# Nanobody variants against a DUF4878 domain-containing protein

The target was a DUF4878 domain-containing protein from Bacteroidota. Its binding site lay mainly across β-strands and an adjoining loop, and the binder was a 117-residue nanobody.

Target sequence: MKLLTILMSFLVLGFYSCSSPAKSYLPAENGLDAGREFIDACLKGDFAKASFYMIAEEKNKALLLRVEANYREKDKEGRQELRLASINIKEVAEPNDSTVIIFHSTSLDTTTQQTFILKKGNLWQVDFKQTNQ

Starting nanobody: QVQLQESGGGLVQPGGSLRLSCAASGFTSSILYERWYRQAPGEEREFVAFILNDGSYTNYADSVKGRFTISRDNGKNTLYLQMNSLKPEDTAVYFCVASLGLGQKSWGQGTQVTVSS

Predicted structure:
């Protein structure tokens, strides 16, 4: 009985210690900056930072969890390759005053990818579900 | 290295319809997105519609929303603008524009649309 109580206490404390106070991130000044910070954070494995620059919707969160899972499946060399990758911005489109689309590649994948950034209120944040449609 | 050629302009009565075409040739795989612009005499060039190369995202000027539809036929490398419920204020030269990256663009020559009784 005391052993079961101790195990539950350890599990509870272990999980609570993972919810440290969030770092203070600067809001992006524009859509390009939001998109760059998001892409770089994903490459660096900093998914708390990536989440800050992303619209907090369930579909977006689920997609980011998938990226995080892929990152965790990589070995040490694979993760280091991601962290060292460079971002190549090929074009920035502004179809309206509240939408930015970044056309980009990385040194690891020269295929052109798109990242959508929306302005909601005064915040520029990535709409990851639109990027992955 | 991308060339664009518009067609399908003409004279139409108010309430009528036209479909503009923009045929792309050359290195069309370099096209990232395309737009329609229009320009009436003595006026600044006005945005009309936007489409991604894969057709997955479109955007329209408020003045044409619900009346105009931008689309692509990737097999023909052709951009379209379906223009319905035309009004006299839609009278302009219409241009297609392809964005190629690094700030590079290709423009068509323009096609005249005239909406008049």
């Amino acid at each position: 009985m005391k052993l079961l109580t101790i195990l539950m206490s350890f599990l509870v404390l272990g999980f609570y210690s993972c919810s440290s106070p969030a770092k203070s991130y600067l809001p992006a000044e524009n859509g390009l900056d939001a998109g760059r910070e998001f892409i770089d954070a994903c490459l660096k494995g900093d998914f708390a930072k990536a989440s800050f620059y992303m619209i907090a919707e369930e579909k977006n969160k689920a997609l980011l969890l998938r990226v995080e899972a892929n990152y965790r499946e990589k070995d040490k060399e694979g993760r280091q390759e991601l962290r060292l990758a460079s971002i190549n911005i090929k074009e920035v489109a502004e179809p309206n005053d509240s939408t930015v689309i970044i056309f980009h590649s990385t040194s690891l994948d020269t295929t052109t990818q798109q990242t959508f950034i929306l302005k909601k209120g005064n915040l520029w944040q990535v709409d990851f579900k639109q990027t992955n449609q | 290295q991308v060339q664009l050629q518009e067609s399908g302009g003409g004279l139409v009565q108010p309430g009528g319809s036209l479909r503009l075409s923009c045929a792309a040739s050359g290195f069309t795989s370099s096209i990232l997105y395309e737009r329609w612009y229009r320009q009436a005499p003595g006026e600044e060039r006005e945005f009309v519609a936007f489409i991604l190369n894969d057709g997955s995202y479109t955007n329209y000027a408020d003045s044409v929303k619900g009346r105009f539809t931008i689309s692509r036929d990737n097999g023909k490398n052709t951009l379209y603008l379906q223009m319905n419920s035309l009004k006299p204020e839609d009278t302009a030269v219409y241009f297609c524009v392809a964005s190629l990256g690094l700030g590079q663009k290709s423009w068509g020559q323009g096609t005249q649309v005239t909406v008049s009784s």

All structures and binding effects described here, however plausible, were computed rather than measured. Residues are numbered sequentially along each chain, without an antibody numbering scheme. Each variant was built on and compared with the current lead, initially the starting nanobody.

## CDR1 and CDR2 along the strands and loop

With isoleucine in place of binder Leu32, predicted affinity was severely compromised. The CDR1 leucine had rested against target Glu91 and Phe103, whereas the variant could not be placed with confidence. Isoleucine branches closer to the backbone, so shape may have mattered here beyond hydrophobicity.

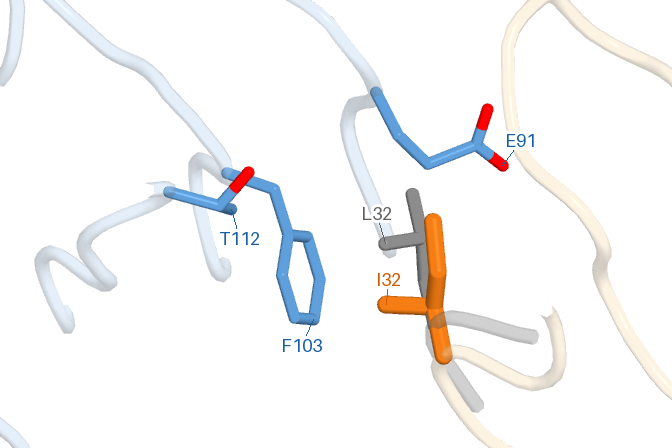
Isoleucine (orange) in place of binder Leu32 (gray), with target Glu91, Phe103 and Thr112 (blue). In every panel, a dashed line is a polar contact in that particular model; the text counts only contacts that most of the models share.

For the variant with aspartate in place of binder Asn59, the computed strength of binding shrank. This CDR2 asparagine had lain against target Pro95 and hydrogen-bonded to its backbone and to Asn96. Aspartate kept only the Asn96 bond, although binder Arg35 gained one to the target's Glu94 backbone. A negative charge may have been unwelcome beside this loop.

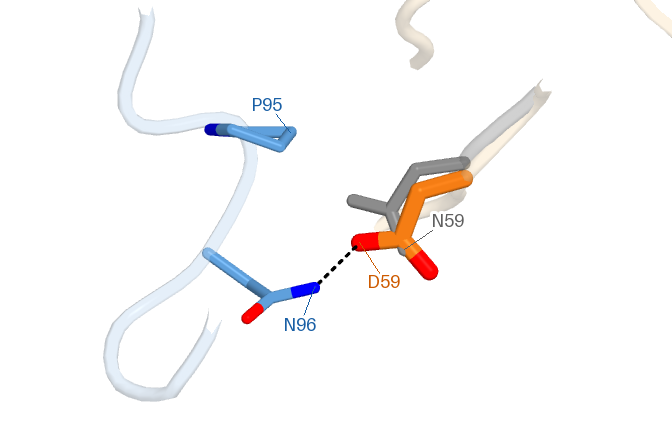
Aspartate in place of binder Asn59, with target Pro95 and Asn96.

Compared with the current lead, the binder carrying phenylalanine in place of Leu52 showed a large loss of predicted affinity. Leucine had sat against a hydrophobic patch formed by target Ile101, Phe103 and Phe116. No reliable binding mode emerged for the variant, perhaps because the rigid ring was too bulky.

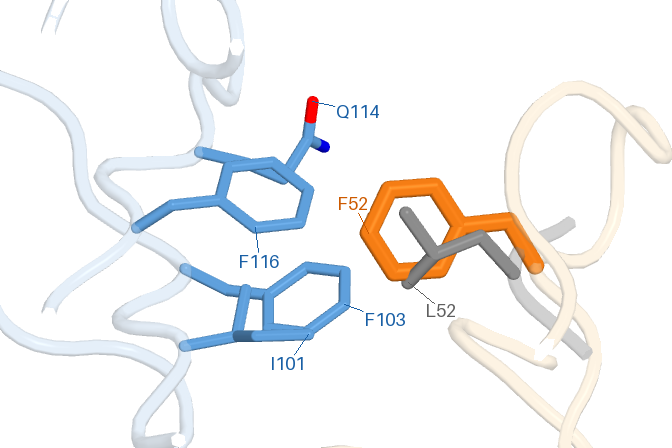
Phenylalanine in place of binder Leu52, with target Ile101, Phe103, Gln114 and Phe116.

With phenylalanine in place of Tyr33, the binder was expected to hold the target far less firmly. Tyrosine had contacted target Glu91, Ala93 and Phe103 and hydrogen-bonded to Glu91. The variant's placement was uncertain, but since only the hydroxyl had been removed, that bond was probably important.

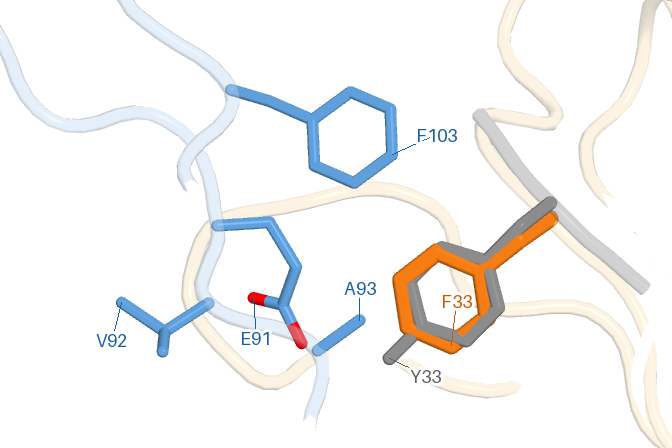
Phenylalanine in place of binder Tyr33, with target Glu91, Val92, Ala93 and Phe103.

Modelled affinity with tryptophan in place of binder Tyr33 was badly compromised, again without a dependable complex. Tryptophan can donate a hydrogen bond, but from a different position on a larger ring system. Together, the two mutations suggested that tyrosine's size and hydroxyl placement suited the surface around target Glu91.

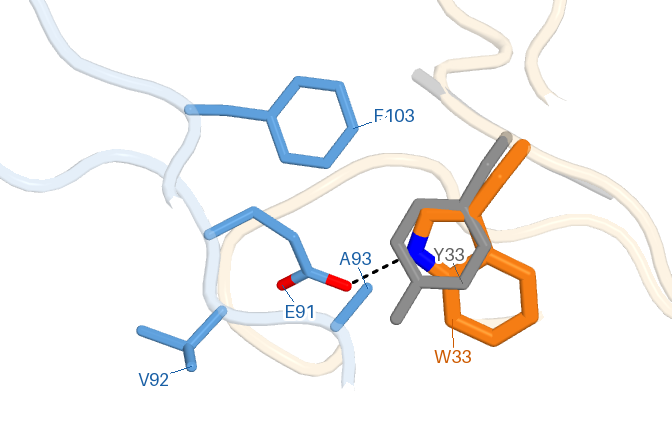
Tryptophan in place of binder Tyr33, with target Glu91, Val92, Ala93 and Phe103.

For isoleucine in place of binder Leu52, the predicted strength of binding grew. Isoleucine retained target Ile101, Phe103 and Phe116 and also reached Gln114. Nearby, binder Asp54 gained a hydrogen bond to target Gln114, the binder's Ser56 backbone bonded to target Gln130, and binder Tyr57 met target Thr99. The altered branching apparently seated CDR2 better, and this variant became the current lead.

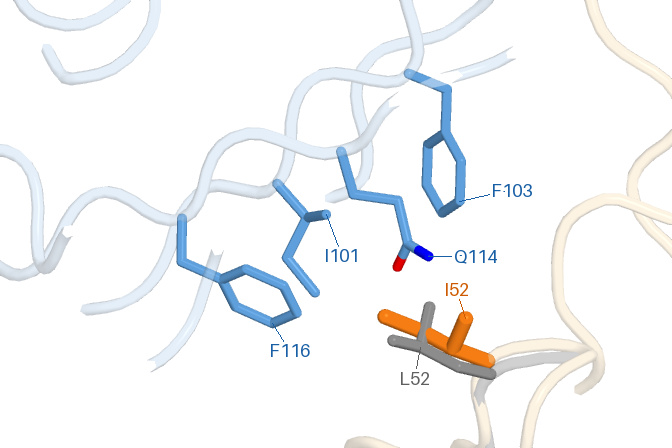
Isoleucine in place of binder Leu52, with target Ile101, Phe103, Gln114 and Phe116.

Relative to the new lead, the binder carrying glycine in place of Arg35 showed a steep loss of computed affinity and had no trustworthy bound position. The arginine had only grazed target Glu94 and Pro95, so direct contacts did not explain the size of the effect. It may have supported the binder's own structure or complemented the acidic target surface.

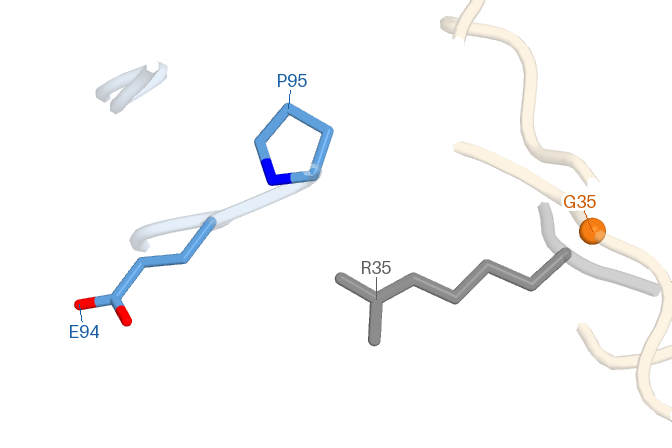
Glycine in place of binder Arg35, laid onto the earlier design's pose, with target Glu94 and Pro95.

With methionine in place of Ile52, the binder was predicted to hold the target less firmly. Methionine touched the same four target residues, but the contacts gained by binder Asp54, Ser56 and Tyr57 disappeared. A flexible, unbranched chain may have positioned the surrounding loop less well.

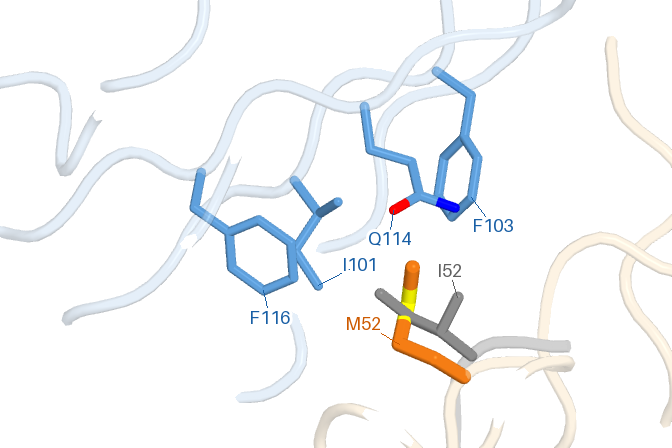
Methionine in place of binder Ile52, with target Ile101, Phe103, Gln114 and Phe116.

Expected affinity with aspartate in place of binder Asn59, now tested alongside Ile52, was heavily compromised. Of the asparagine's packing and hydrogen bonds with target Pro95 and Asn96, only the Asn96 bond survived. Binder Ser56 also lost its bond to target Gln130. Unlike the amide, a charged carboxylate cannot donate a hydrogen bond to a backbone carbonyl.

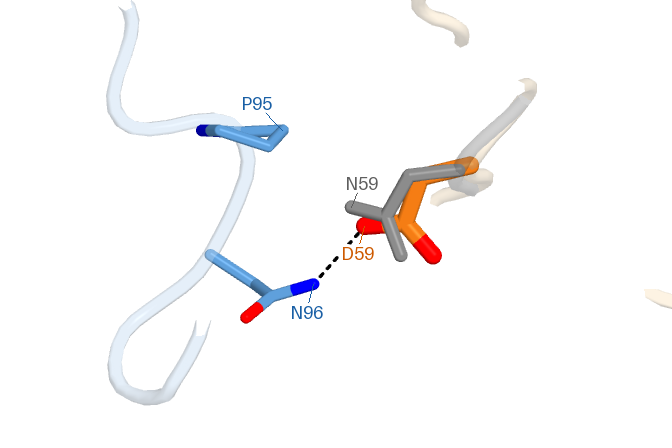
Aspartate in place of binder Asn59, with target Pro95 and Asn96.

For serine in place of binder Asn59, the modelled strength of binding persisted, and the lead kept asparagine. Like aspartate, serine retained only the bond to target Asn96, while binder Tyr57 gained one to target Thr99. Losing the Pro95 contacts was therefore tolerable, which pointed to charge, possibly repulsion from target Glu94, as aspartate's drawback.

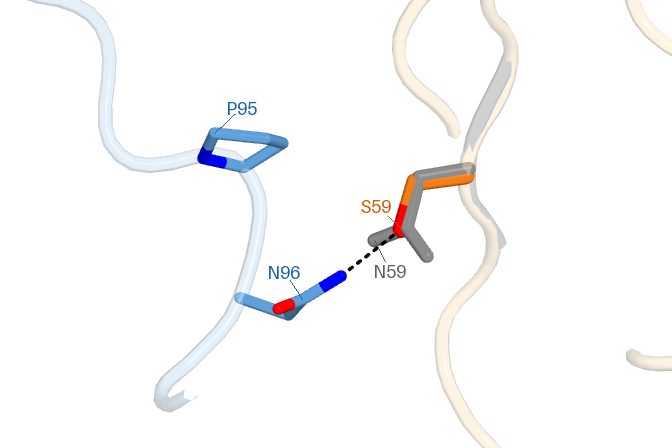
Serine in place of binder Asn59, with target Pro95 and Asn96.

## CDR3 beside the target strand

In comparison to the current lead, the binder carrying tyrosine in place of Leu102 showed a gain in predicted affinity. Leucine had used its backbone to hydrogen-bond with target Glu91 and the Lys90 backbone. Tyrosine gave up the first bond and kept the second, while also lying against Lys90 and bonding to target Asn88. An aromatic ring suits the hydrocarbon stretch of a lysine, and the added contacts probably outweighed the loss. The mutation was carried forward with Ile52.

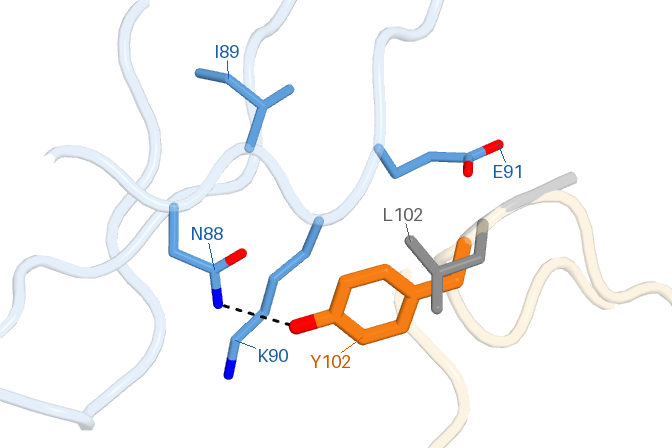
Tyrosine in place of binder Leu102, with target Asn88, Ile89, Lys90 and Glu91.

## CDR2 around Pro95 and Gln114 of the target

With aspartate in place of Phe50, the binder was computed to hold the target much less firmly. The ring had covered target Ala93, Pro95 and Ile101, and no convincing complex was obtained without it. Placing a charge against this nonpolar surface was likely costly.

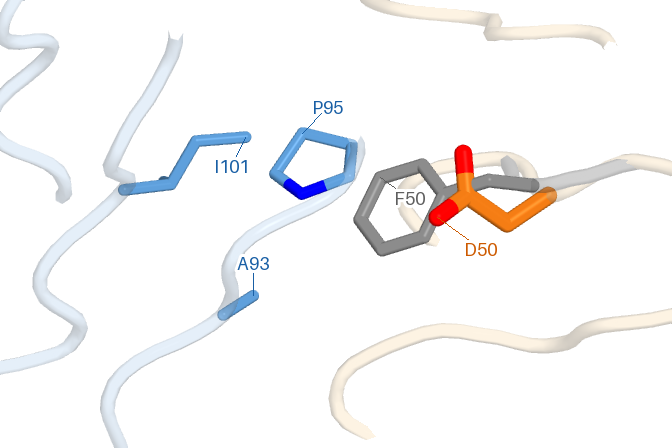
Aspartate in place of binder Phe50, laid onto the earlier design's pose, with target Ala93, Pro95 and Ile101.

Predicted affinity with leucine in place of binder Tyr57 was compromised. Tyrosine had spanned target Pro95, Ile101 and Phe116 and, in this lead, hydrogen-bonded to Asn96. Leucine kept only Pro95 and Phe116, and binder Ile52 lost touch with target Gln114. Both the ring's reach and its hydroxyl may have contributed.

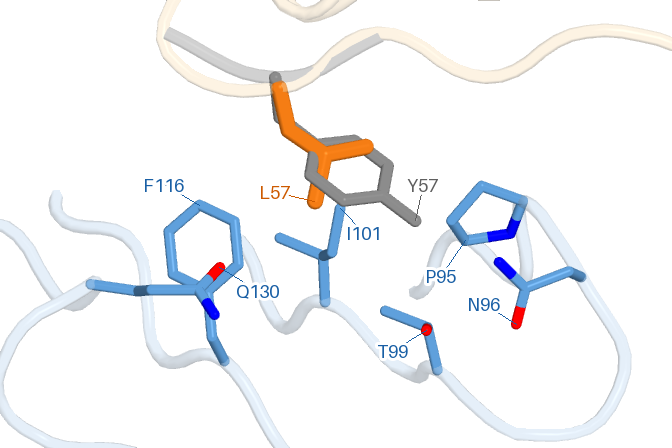
Leucine in place of binder Tyr57, with target Pro95, Asn96, Thr99, Ile101, Phe116 and Gln130.

For leucine in place of binder Phe50, the expected strength of binding shrank sharply. Of the ring's three partners, leucine merely brushed target Pro95. The hydrogen bonds from binder Tyr33 to target Glu91 and from binder Arg35 to the target's Glu94 backbone were lost, as was binder Asn59's packing against target Asn96. Hydrophobicity alone seemed insufficient, with the full ring needed to fill the space and steady its neighbours.

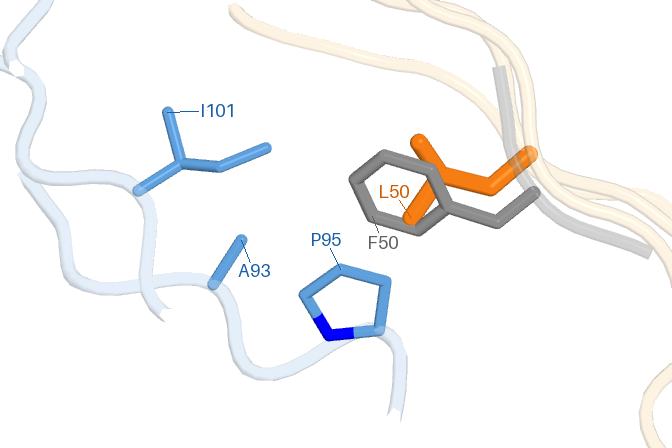
Leucine in place of binder Phe50, with target Ala93, Pro95 and Ile101.

Against the current lead, the binder carrying asparagine in place of Asp54 showed essentially no change in modelled affinity. The hydrogen bond to target Gln114 faded to a marginal contact, and binder Ile52 drew away from target Ile101 and Gln114, while binder Ser56 met target Gln133. The bond thus appeared dispensable or compensated, and the lead retained aspartate.

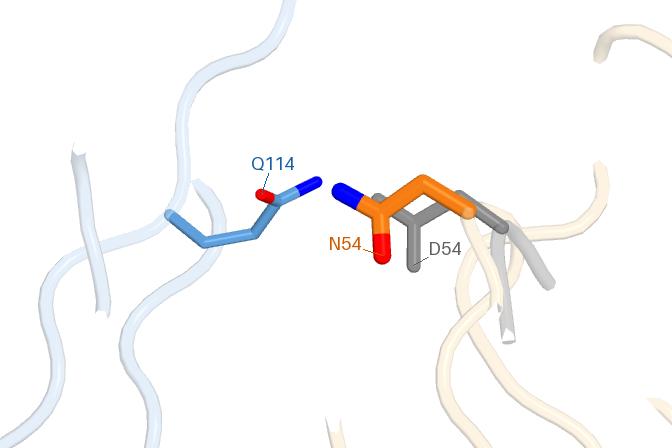
Asparagine in place of binder Asp54, with target Gln114.

## The CDR3 periphery

With lysine in place of Gln104, the binder was predicted to hold the target about as firmly. Neither side chain made a lasting target contact, so the added charge presumably had no partner. The mutation was not adopted.

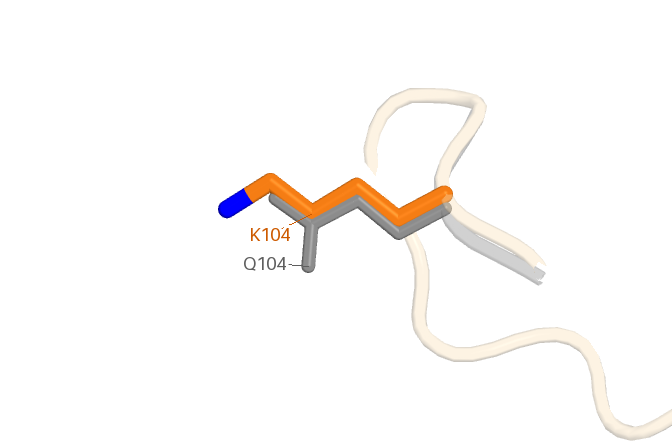
Lysine in place of binder Gln104, with no target residue close enough to be drawn.

## The resulting interface

The best design overall carried isoleucine in place of Leu52 and tyrosine in place of Leu102. It was predicted to bind far better than the starting nanobody, through a confidently modelled interface.

Final nanobody: QVQLQESGGGLVQPGGSLRLSCAASGFTSSILYERWYRQAPGEEREFVAFIINDGSYTNYADSVKGRFTISRDNGKNTLYLQMNSLKPEDTAVYFCVASLGYGQKSWGQGTQVTVSS

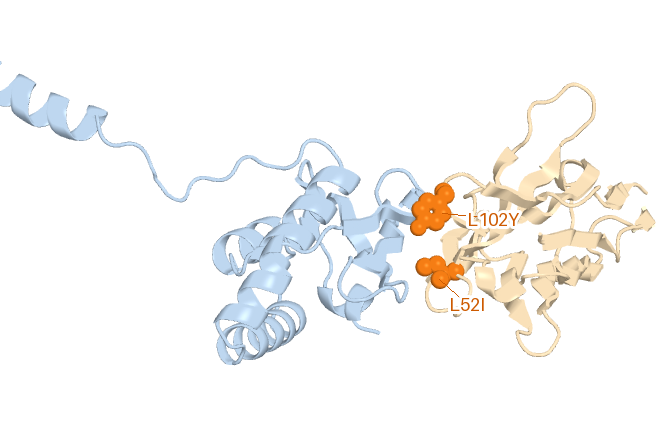
The whole final complex, with the target in pale blue, the binder in pale orange and the side chains that differ from the start as orange spheres.

The predictions favored a close-fitting hydrophobic centre bordered by hydrogen bonds. In the binder, this meant Phe50 over target Ala93, Pro95 and Ile101, compact, branched Ile52 against target Ile101, Phe103 and Phe116, and aromatic Tyr57 reaching the target's Pro95 loop. Binder Leu32 and hydroxyl-bearing Tyr33 were preferred at target Glu91 and Phe103, while binder Tyr102 added side-chain contacts to its backbone pairing with the target's Lys90 strand. Binder Arg35 was best retained, position 59 suited a neutral polar residue, and positions 54 and 104 tolerated the changes tested.

The predictions disfavored negative charge at binder positions 50 and 59, leucine in place of the rings at 50 and 57, bulky or flexible side chains at 52, glycine at 35, and even the conservative mutations tried at 32 and 33.